Engineer: The target is a Cof-like hydrolase from Bacillota: MILENGTYVEDHDHVIMHQAMPLEEVKKVVHWCQERNLAFYLETNSGVYCNDQMIKDGPAVMIKYGQGKGADLSNATEKAKSFIDSFTLIHGDEFYREDVNKIDFIIRDDQDHLDAITAFPHLAHNTWGDKGDLALFSDLGPTGINKKTCH

The starting nanobody, numbered sequentially along its chain, is: QVQLQESGGGTVQPGGSLKLSCSAAPERTFFLASMGWFRQAPGQEREFVAGIRLFSGLPYYADSVKGRFTISRDNAMNAVYLQMNSVKAEDTAVYYCAASDGVGGILSEGDYDYWGQGTQVTVSS

Predicted structure:
Amino acid sequence: MILENGTYVEDHDHVIMHQAMPLEEVKKVVHWCQERNLAFYLETNSGVYCNDQMIKDGPAVMIKYGQGKGADLSNATEKAKSFIDSFTLIHGDEFYREDVNKIDFIIRDDQDHLDAITAFPHLAHNTWGDKGDLALFSDLGPTGINKKTCH
Amino acid sequence: QVQLQESGGGTVQPGGSLKLSCSAAPERTFFLASMGWFRQAPGQEREFVAGIRLFSGLPYYADSVKGRFTISRDNAMNAVYLQMNSVKAEDTAVYYCAASDGVGGILSEGDYDYWGQGTQVTVSS
């Protein structure tokens, strides 16, 4: 039996482990992002919750994402804005949630990703949105023996 | 304008495995936020099976399939897959692929904007 993050895990093939970030880790990462004026969002089962900077910067980054995929850019401005507007804007202590699966932020360059690794070496770090050091997003999530059941 | 095409349905023995696929057309669509699988058995309501957030890859499962089914994605092709292992008679259903343009909930039919026509899965001895 494995106990982690207050989540009960039974060593039986019918129990799926919970992947929520501990609240104290959420607070630290949110604080770190806010101090650096990063555009970020929280991924949860119920939706995606973001700060003001994500509303400002998100649409242009999503257009870059589409360009990198070779996507049809017809109506890209409208579609990118609509996609970001589907995020729920929240403020202050509203970020301190117990249902956070991952935290994502827009990287301005690869140094932002490396700085996050330095600040949170005990969290899982990935980039996405493009290849290598051209990536557009960095994410932080829980690590440990709680393996995801799919990818 | 987005069209979903399911494939991989068929007949499988109890305890066996089957892999479903769903691809979105046009392949160059870049604003799909989520994709998922629902199923409907005869005389039953359509129910959530599995979903995935396409950008992060985070998967979600109905309790009835956790540990047996795995959802995965291929963002380069706007495709998702449902690996069905240890199948049971109760898994017999038409499986529907679904997709959404925006982020939101992932577990309900109302969370999805586009639907495939369905593919039949039959678990029989």
């Amino acid at each position: 039996m494995i106990l982690e993050n207050g989540t009960y895990v039974e060593d039986h093939d019918h129990v799926i482990m919970h992947q929520a970030m501990p609240l104290e880790e959420v607070k630290k990462v949110v604080h770190w992002c806010q101090e650096r004026n990063l555009a970020f969002y929280l991924e949860t089962n119920s939706g995606v919750y973001c700060n003001d900077q994500m509303i400002k910067d998100g649409p242009a980054v999503m257009i870059k994402y589409g360009q990198g995929k070779g996507a049809d850019l017809s109506n890209a401005t409208e579609k990118a804005k609509s996609f970001i507007d589907s995020f729920t804007l929240i403020h202050g202590d509203e970020f301190y949630r117990e249902d956070v699966n991952k935290i994502d932020f827009i990287i301005r360059d690869d140094q932002d990703h490396l700085d996050a690794i330095t600040a949170f070496p005990h969290l899982a770090h990935n980039t996405w949105g493009d290849k290598g050091d051209l990536a557009l997003f960095s994410d932080l999530g829980p690590t440990g023996i709680n393996k995801k059941t799919c990818h | 304008q987005v069209q979903l095409q399911e494939s991989g349905g068929g007949t499988v023995q109890p305890g066996g495995s089957l892999k479903l696929s769903c691809s979105a057309a046009p392949e160059r669509t870049f604003f799909l936020a989520s994709m998922g699988w629902f199923r409907q058995a005869p005389g039953q309501e359509r129910e959530f099976v599995a979903g995935i957030r396409l950008f992060s890859g985070l998967p979600y499962y109905a309790d009835s399939v956790k540990g047996r089914f795995t959802i995965s994605r291929d963002n380069a092709m706007n495709a998702v897959y449902l690996q069905m292992n240890s199948v049971k008679a109760e898994d017999t259903a038409v499986y529907y692929c679904a997709a959404s343009d925006g982020v939101g909930g992932i577990l309900s039919e109302g969370d999805y904007d586009y639907w495939g026509q369905g593919t039949q899965v039959t678990v029989s001895s």

Analyst: Every structure and effect here comes from computer prediction, with nothing measured in a lab.

Engineer: The first round is Y60R+I106P. The binder's Tyr60, in CDR2, rests on target Asn45 and hydrogen-bonds to Asn101. Its Ile106, in CDR3, grazes Asn45.

Analyst: The pair is predicted to be severely damaging, so the starting design remains the template, our running best. No reliable binding arrangement emerges. Proline may distort CDR3, but its effect can't be separated from the arginine's.

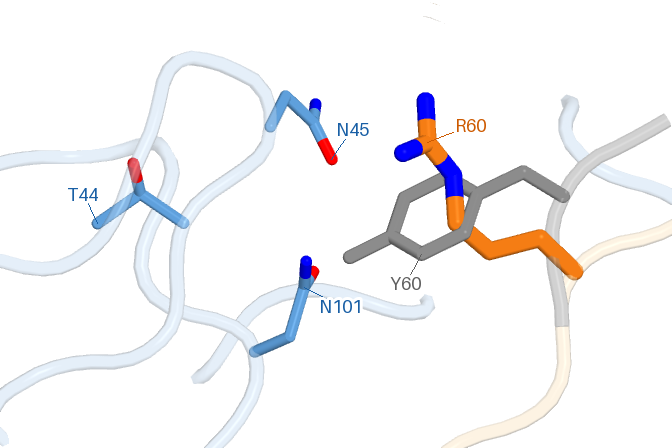
Y60R near target Thr44, Asn45 and Asn101, with the old side chain gray, the new one orange and target residues blue. In every panel, a dashed line is a polar contact in that particular model; the discussion ignores those that don't recur across predictions.

Engineer: What about F31W+Y60N? In CDR1, Phe31 lies against the target's helical Ala80 and Phe83.

Analyst: This is predicted to be neutral, and the template stays. The binder shifts, with Trp31 against target Met62, Gly66, Lys79 and Ala80, and Asn60 hydrogen-bonded to Asn45. New contacts may roughly replace the old.

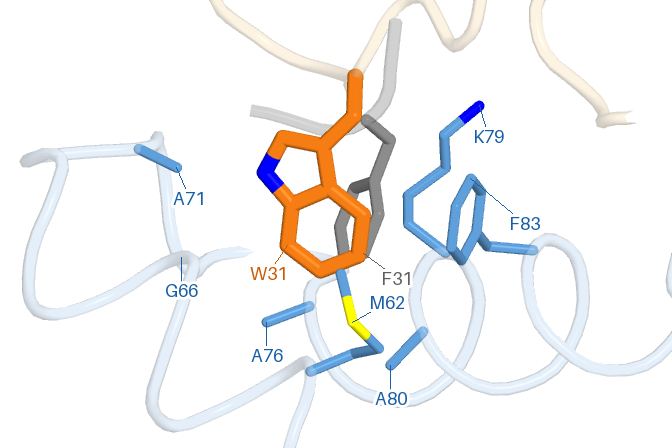
F31W among target Met62, Gly66, Lys79, Ala80 and Phe83.

Engineer: And F31P+F55N? The CDR2 residue Phe55 nestles among target Met62, Tyr65, Phe83 and Trp128.

Analyst: Predicted affinity falls sharply, so neither is kept. The binder has no dependable placement, plausibly because two aromatic rings leave a hydrophobic surface at once.

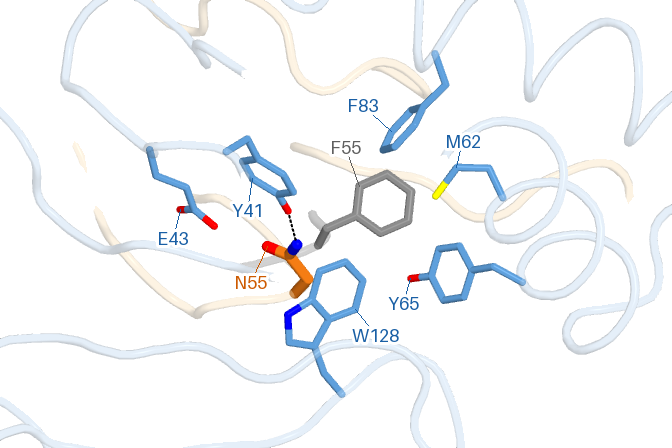
F55N near target Met62, Tyr65, Phe83 and Trp128.

Engineer: Next is R53K+L58S, both in CDR2. Arg53 hydrogen-bonds to the backbone of target Thr44, while Leu58 leans on Glu43, Asn101 and Lys102.

Analyst: Computed binding goes down, and the template holds. Lys53 touches target Glu43 but loses the backbone bond. Ser58 hydrogen-bonds to Glu43 and Lys102, which may not make up for leucine's larger contact surface.

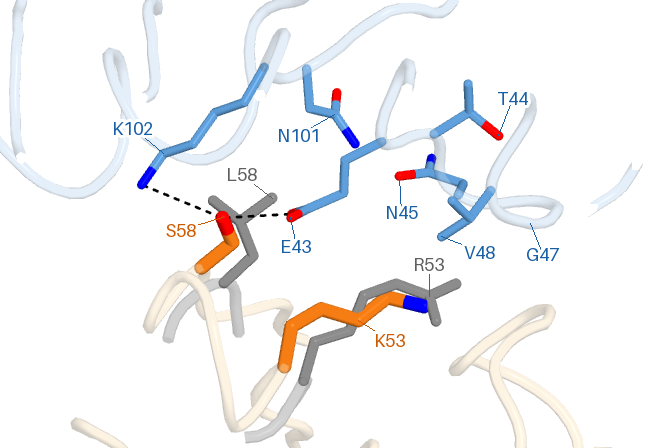
R53K+L58S beside target Glu43, Thr44, Asn101 and Lys102.

Engineer: How does G104R+I106W fare in CDR3? Gly104 just brushes target Ser46 and Gly47, as Ile106 does Asn45.

Analyst: It is predicted to improve binding greatly, and becomes the template. Trp106 hydrogen-bonds to the backbone of target Asn45, while Arg104 finds no stable partner. The binder shifts, bringing its Phe31 onto target Tyr65. Firmer anchoring of the loop could explain the gain, though neither change is isolated.

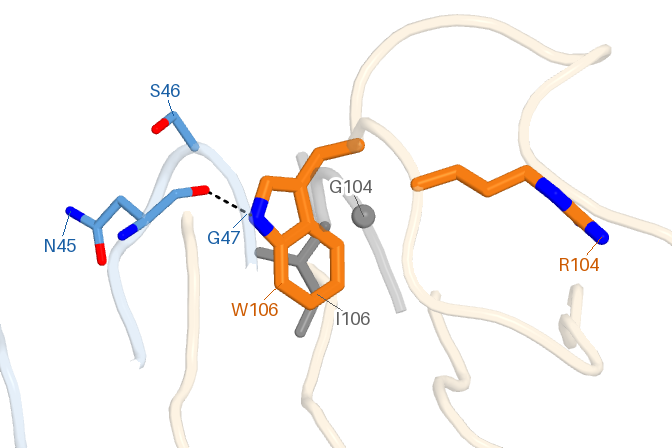
G104R+I106W by target Asn45, Ser46 and Gly47.

Engineer: Then F55Y+G57Q? Phe55 now sits against target Tyr41, Phe83 and Trp128, and Gly57 has no lasting contact.

Analyst: The pair is predicted to be deleterious and is dropped. Tyr55 keeps target Phe83 and Trp128 but leaves Tyr41, and Gln57 engages nothing steadily. The binder's Ser56 and Trp106 lose their hydrogen bonds, which may outweigh a new salt bridge from its Arg53 to target Glu43.

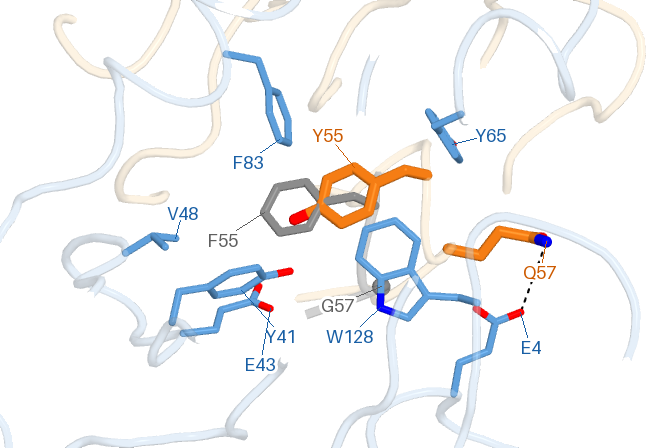
F55Y+G57Q near target Tyr41, Glu43, Phe83 and Trp128.

Engineer: What about F55W+P59T? Phe55 has those same aromatic neighbors, and Pro59 has no consistent target contact.

Analyst: Predicted affinity rises, making this the template. Trp55 hydrogen-bonds to target Tyr41 and lies against Val48, Phe83 and Trp128. The binder's Arg53 gains a salt bridge to Glu43 and bonds to the backbone of Thr44 and Asn45. An indole offers both a broad hydrophobic face and a hydrogen-bond donor, which seems to suit this site. Thr59 stays uninvolved, but could act indirectly.

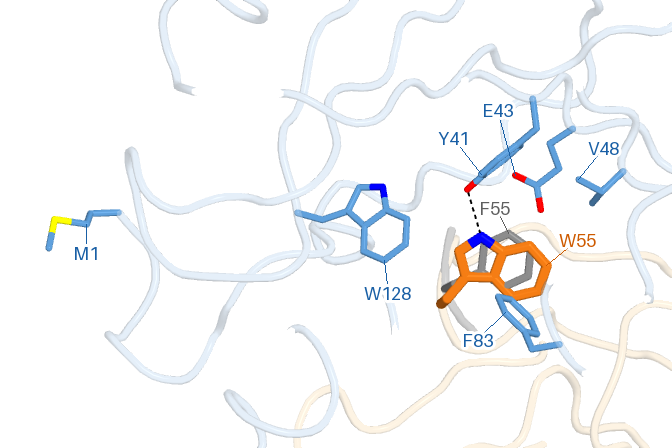
F55W among target Tyr41, Val48, Phe83 and Trp128.

Engineer: Now R28S+V103P. In CDR1, Arg28 hydrogen-bonds to the backbone of target Gly70, and its own backbone pairs with Asp72. In CDR3, Val103 touches target Val48 and Phe87, with a backbone bond to Ser86.

Analyst: Computed binding goes down steeply, so both are discarded. Ser28 loses its hold. Pro103 still fits against the hydrophobic patch but loses the Ser86 bond, possibly because proline has no backbone NH. The binder's Phe30 also slips off several target residues.

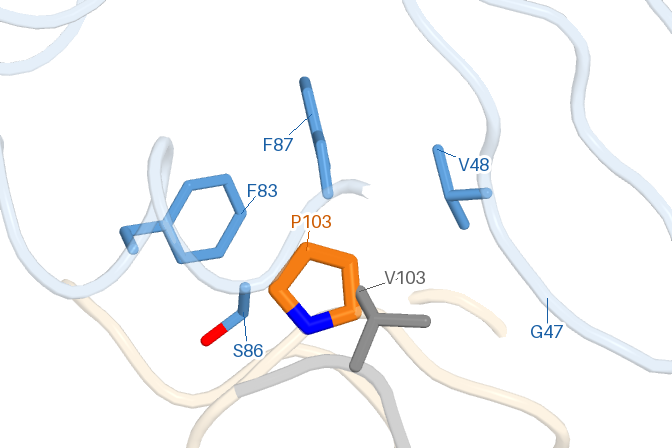
V103P beside target Val48, Phe83, Ser86 and Phe87.

Engineer: And L58I+Y114N? Leu58 contacts target Glu43 and Asn101, while Tyr114 in CDR3 skims Lys79.

Analyst: These are predicted to impair binding badly and aren't retained. Ile58 trades target Asn101 for Lys102, and Asn114 loses contact. The binder shifts, breaking the salt bridge from its Asp101 to target Lys79 and hydrogen bonds from its Arg53 and Ser56. Either change might alter a loop's shape.

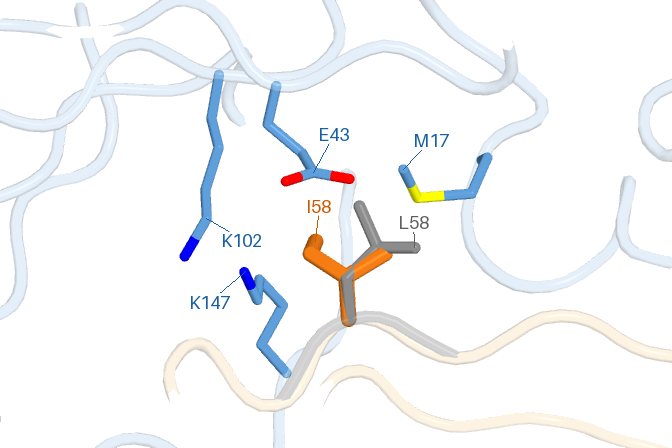
L58I near target Glu43 and Lys102, with the old binder laid onto the new pose.

Engineer: What does F30L+R53H do? Phe30 spreads across target Ile63, Gly66, Ala71, Leu73, Ala76, Lys79 and Ala80. Arg53 holds Glu43, Thr44 and Asn45.

Analyst: Predicted affinity falls a long way, leaving the template in place. No convincing complex forms, so there are no new contacts to explain the loss.

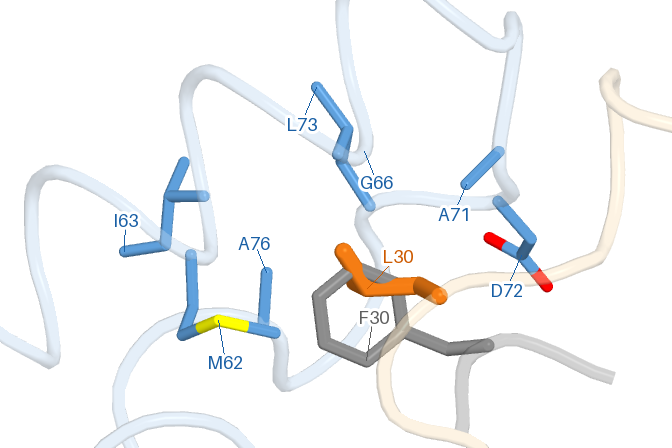
F30L near target Ile63, Gly66, Ala71, Leu73 and Ala76.

Engineer: And F30V+R53Y, replacing those same two residues?

Analyst: That is predicted to be tolerated, with no clear gain, so the template stays. The binder docks differently, with Val30 making no steady contact and Tyr53 on target Phe83. Another binding mode may be compensating, so this says little about their fit in the template's orientation.

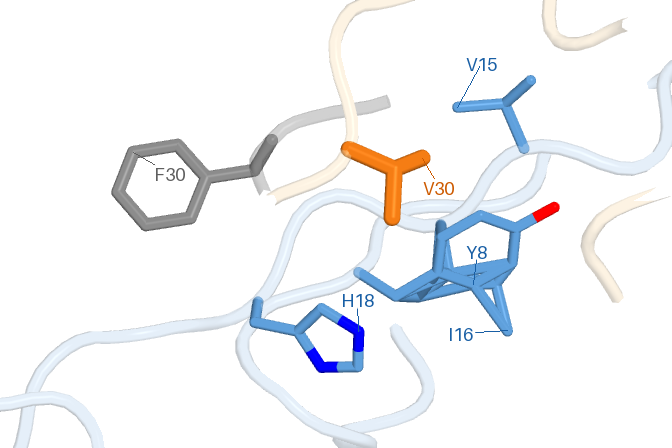
F30V with target Tyr8, Val15, Ile16 and His18, the old binder laid onto the new pose.

Engineer: Next comes G102K+V103F. Gly102 lightly touches target Ser86, and Val103 rests on Val48 and Phe87.

Analyst: The combination is predicted to be strongly deleterious and is set aside. Lys102 lies on target Ser86, and Phe103 adds Tyr41 and Phe83. However, the binder's Arg28 and Phe30 lose contacts, so extra bulk in CDR3 may lever CDR1 out of place.

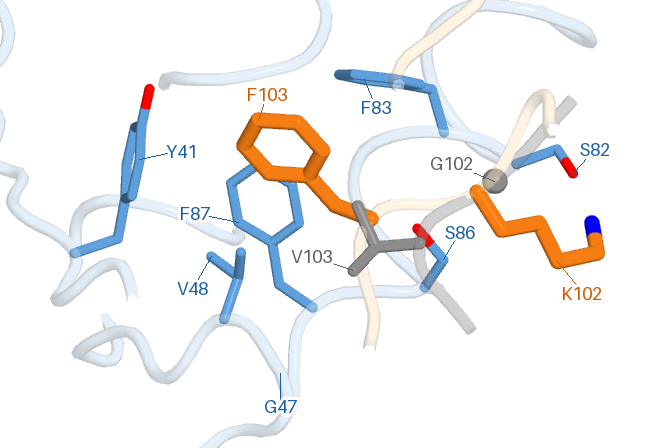
G102K+V103F near target Tyr41, Val48, Phe83, Ser86 and Phe87.

Engineer: What about R28H+T59I? Arg28 bonds to target Gly70 and Asp72, and Thr59 has no regular partner.

Analyst: Computed binding goes down heavily, and the template is unchanged. His28 only grazes target Asp72, Ile59 finds no partner, and the binder's Phe30 leaves Ile63. A looser CDR1 may contribute, though the contacts hardly explain so large a drop.

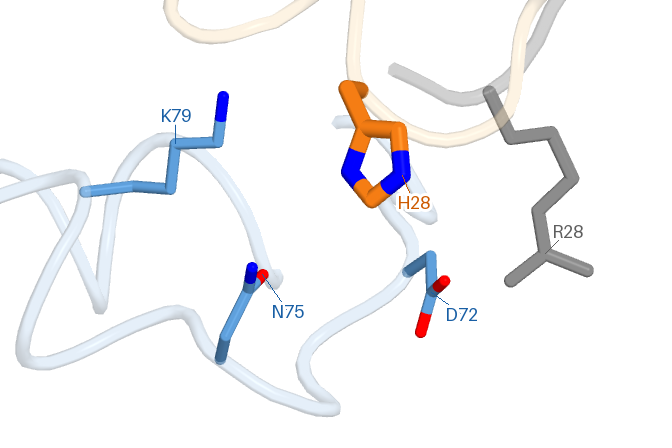
R28H near target Asp72, Asn75 and Lys79, with the old binder laid onto the new pose.

Engineer: Consider W55F+W106I. Trp55 bonds to target Tyr41 amid Val48, Phe83 and Trp128, and Trp106 bonds to the Asn45 backbone.

Analyst: This double reversion is predicted to be highly damaging, so both tryptophans stay. Phe55 moves toward target Met62 and Tyr65, losing the Tyr41 bond, while Ile106 pairs with Asn45 through its backbone. CDR1 contacts weaken too, suggesting that one or both indoles help seat the whole binder.

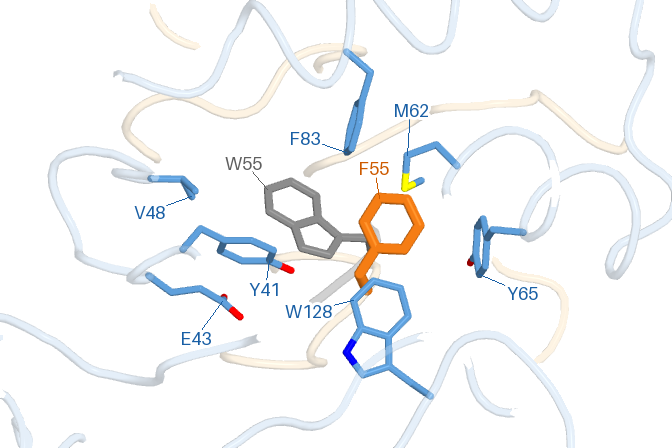
W55F among target Tyr41, Met62, Tyr65, Phe83 and Trp128.

Engineer: And L58W+V103T? Leu58 meets target Glu43 and Asn101. Val103 meets Val48 and Phe87, its backbone bonded to Ser86.

Analyst: The pair is predicted to be advantageous and becomes the template. Trp58 extends to target Lys102 as well. Thr103 keeps valine's contacts and adds a hydrogen bond to the Ser86 backbone, probably because it has a similar shape plus a hydroxyl. The binder's Trp55 also reaches Tyr65 and Phe87, although CDR1 gives up some contacts.

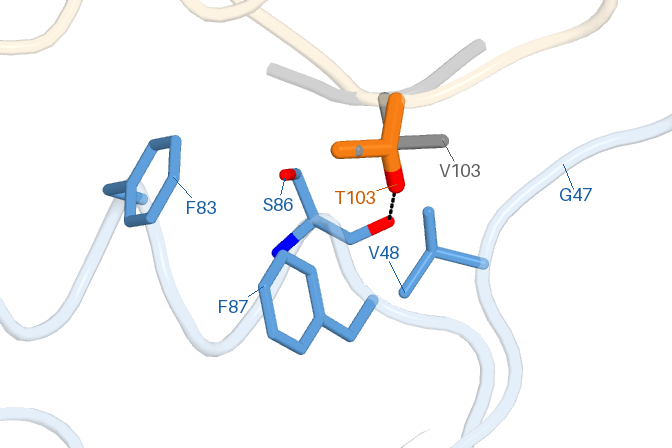
V103T beside target Val48, Ser86 and Phe87.

Engineer: How about W55F+G102N? Trp55 now touches target Tyr41, Val48, Phe83, Phe87 and Trp128, with hydrogen bonds to Tyr41 and Tyr65. Gly102 brushes Ser86.

Analyst: Predicted affinity falls markedly, so neither carries forward. Phe55 loses both bonds, along with Val48 and Phe87, and Asn102 still just skims Ser86. The binder's Gly105 and Trp106 lose backbone bonds to target Ser46 and Asn45, hinting that CDR3 relies on glycine's flexibility at 102.

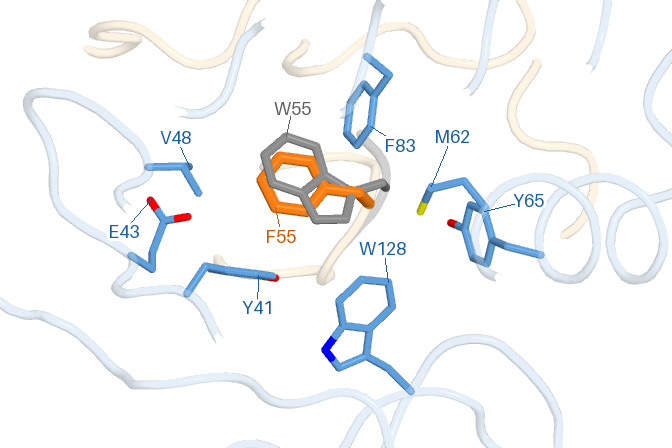
W55F near target Tyr41, Val48, Phe83 and Trp128.

Engineer: And F31M+W55F? Phe31 covers target Met62, Lys79, Ala80 and Phe83, and Trp55 sits as before.

Analyst: They are predicted to impair binding, and the template stands. Met31 keeps only Met62 and Phe83. Phe55 retains most of its neighbors but loses Val48 and the Tyr41 hydrogen bond. Less packing and the missing indole donor are plausible causes.

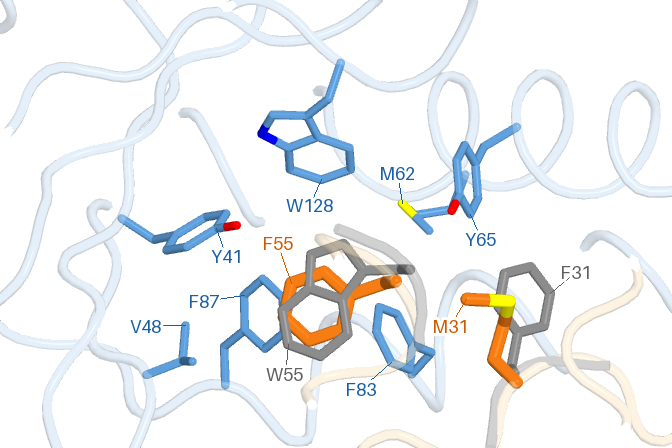
F31M+W55F among target Tyr41, Val48, Met62, Tyr65 and Phe83.

Engineer: What of S100T+T103V? Ser100 has no persistent target contact. Thr103 lies on target Val48 and Phe87 and bonds twice to Ser86.

Analyst: Computed binding goes down, so the template is kept. Thr100 makes no steady contact either. Val103 still fits but loses one Ser86 bond, and the binder's Gly105 lets go of target Ser46. That points to the hydroxyl at 103, though Thr100 could also disturb the loop.

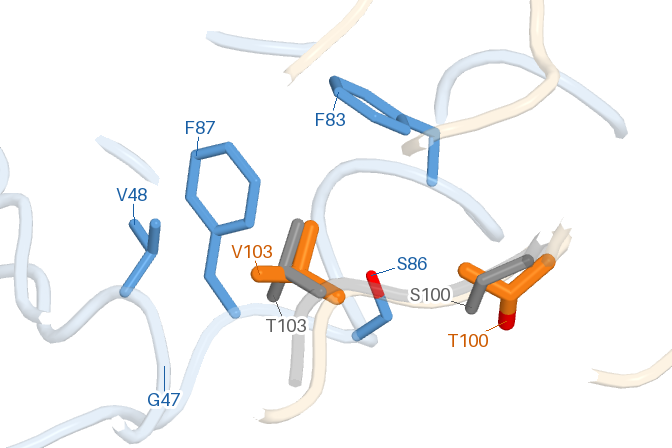
S100T+T103V near target Gly47, Val48, Ser86 and Phe87.

Engineer: Which design comes out best?

Analyst: The one carrying F55W+L58W+P59T+V103T+G104R+I106W, with a confidently modelled interface and predicted binding far above the start: QVQLQESGGGTVQPGGSLKLSCSAAPERTFFLASMGWFRQAPGQEREFVAGIRLWSGWTYYADSVKGRFTISRDNAMNAVYLQMNSVKAEDTAVYYCAASDGTRGWLSEGDYDYWGQGTQVTVSS

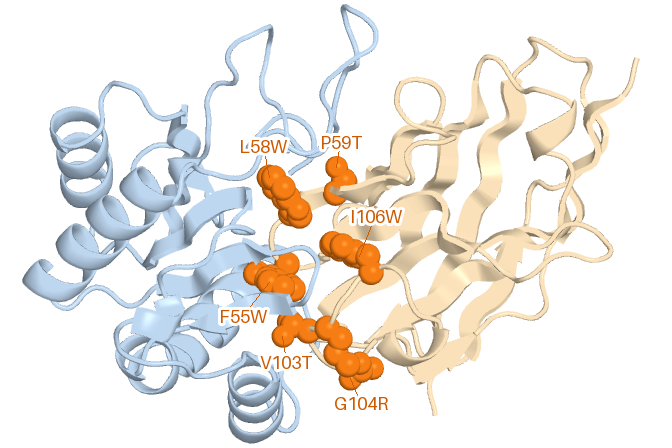
The whole final complex, with the target pale blue, the binder pale orange and side chains that differ from the start as orange spheres.

Engineer: So what does this target want from a binder?

Analyst: The predictions favor large aromatics on its hydrophobic surface, secured by hydrogen bonds. Binder position 55 favors tryptophan, which bonds to target Tyr41 and covers Val48, Phe83, Phe87 and Trp128. Position 103 favors a compact threonine that packs there too and bonds to Ser86.

On the polar side, the favored binder has Arg53 paired with target Glu43, Trp58 across Glu43, Asn101 and Lys102, and Gly105 and Trp106 bonded backbone to backbone with Ser46 and Asn45. In CDR1, aromatics at 30 and 31 cover the target's helices.

The predictions argue against smaller residues at binder position 55, proline or bulk at 103, and replacing Gly102 or Arg28. Since every change came with a partner, each of these preferences remains an inference.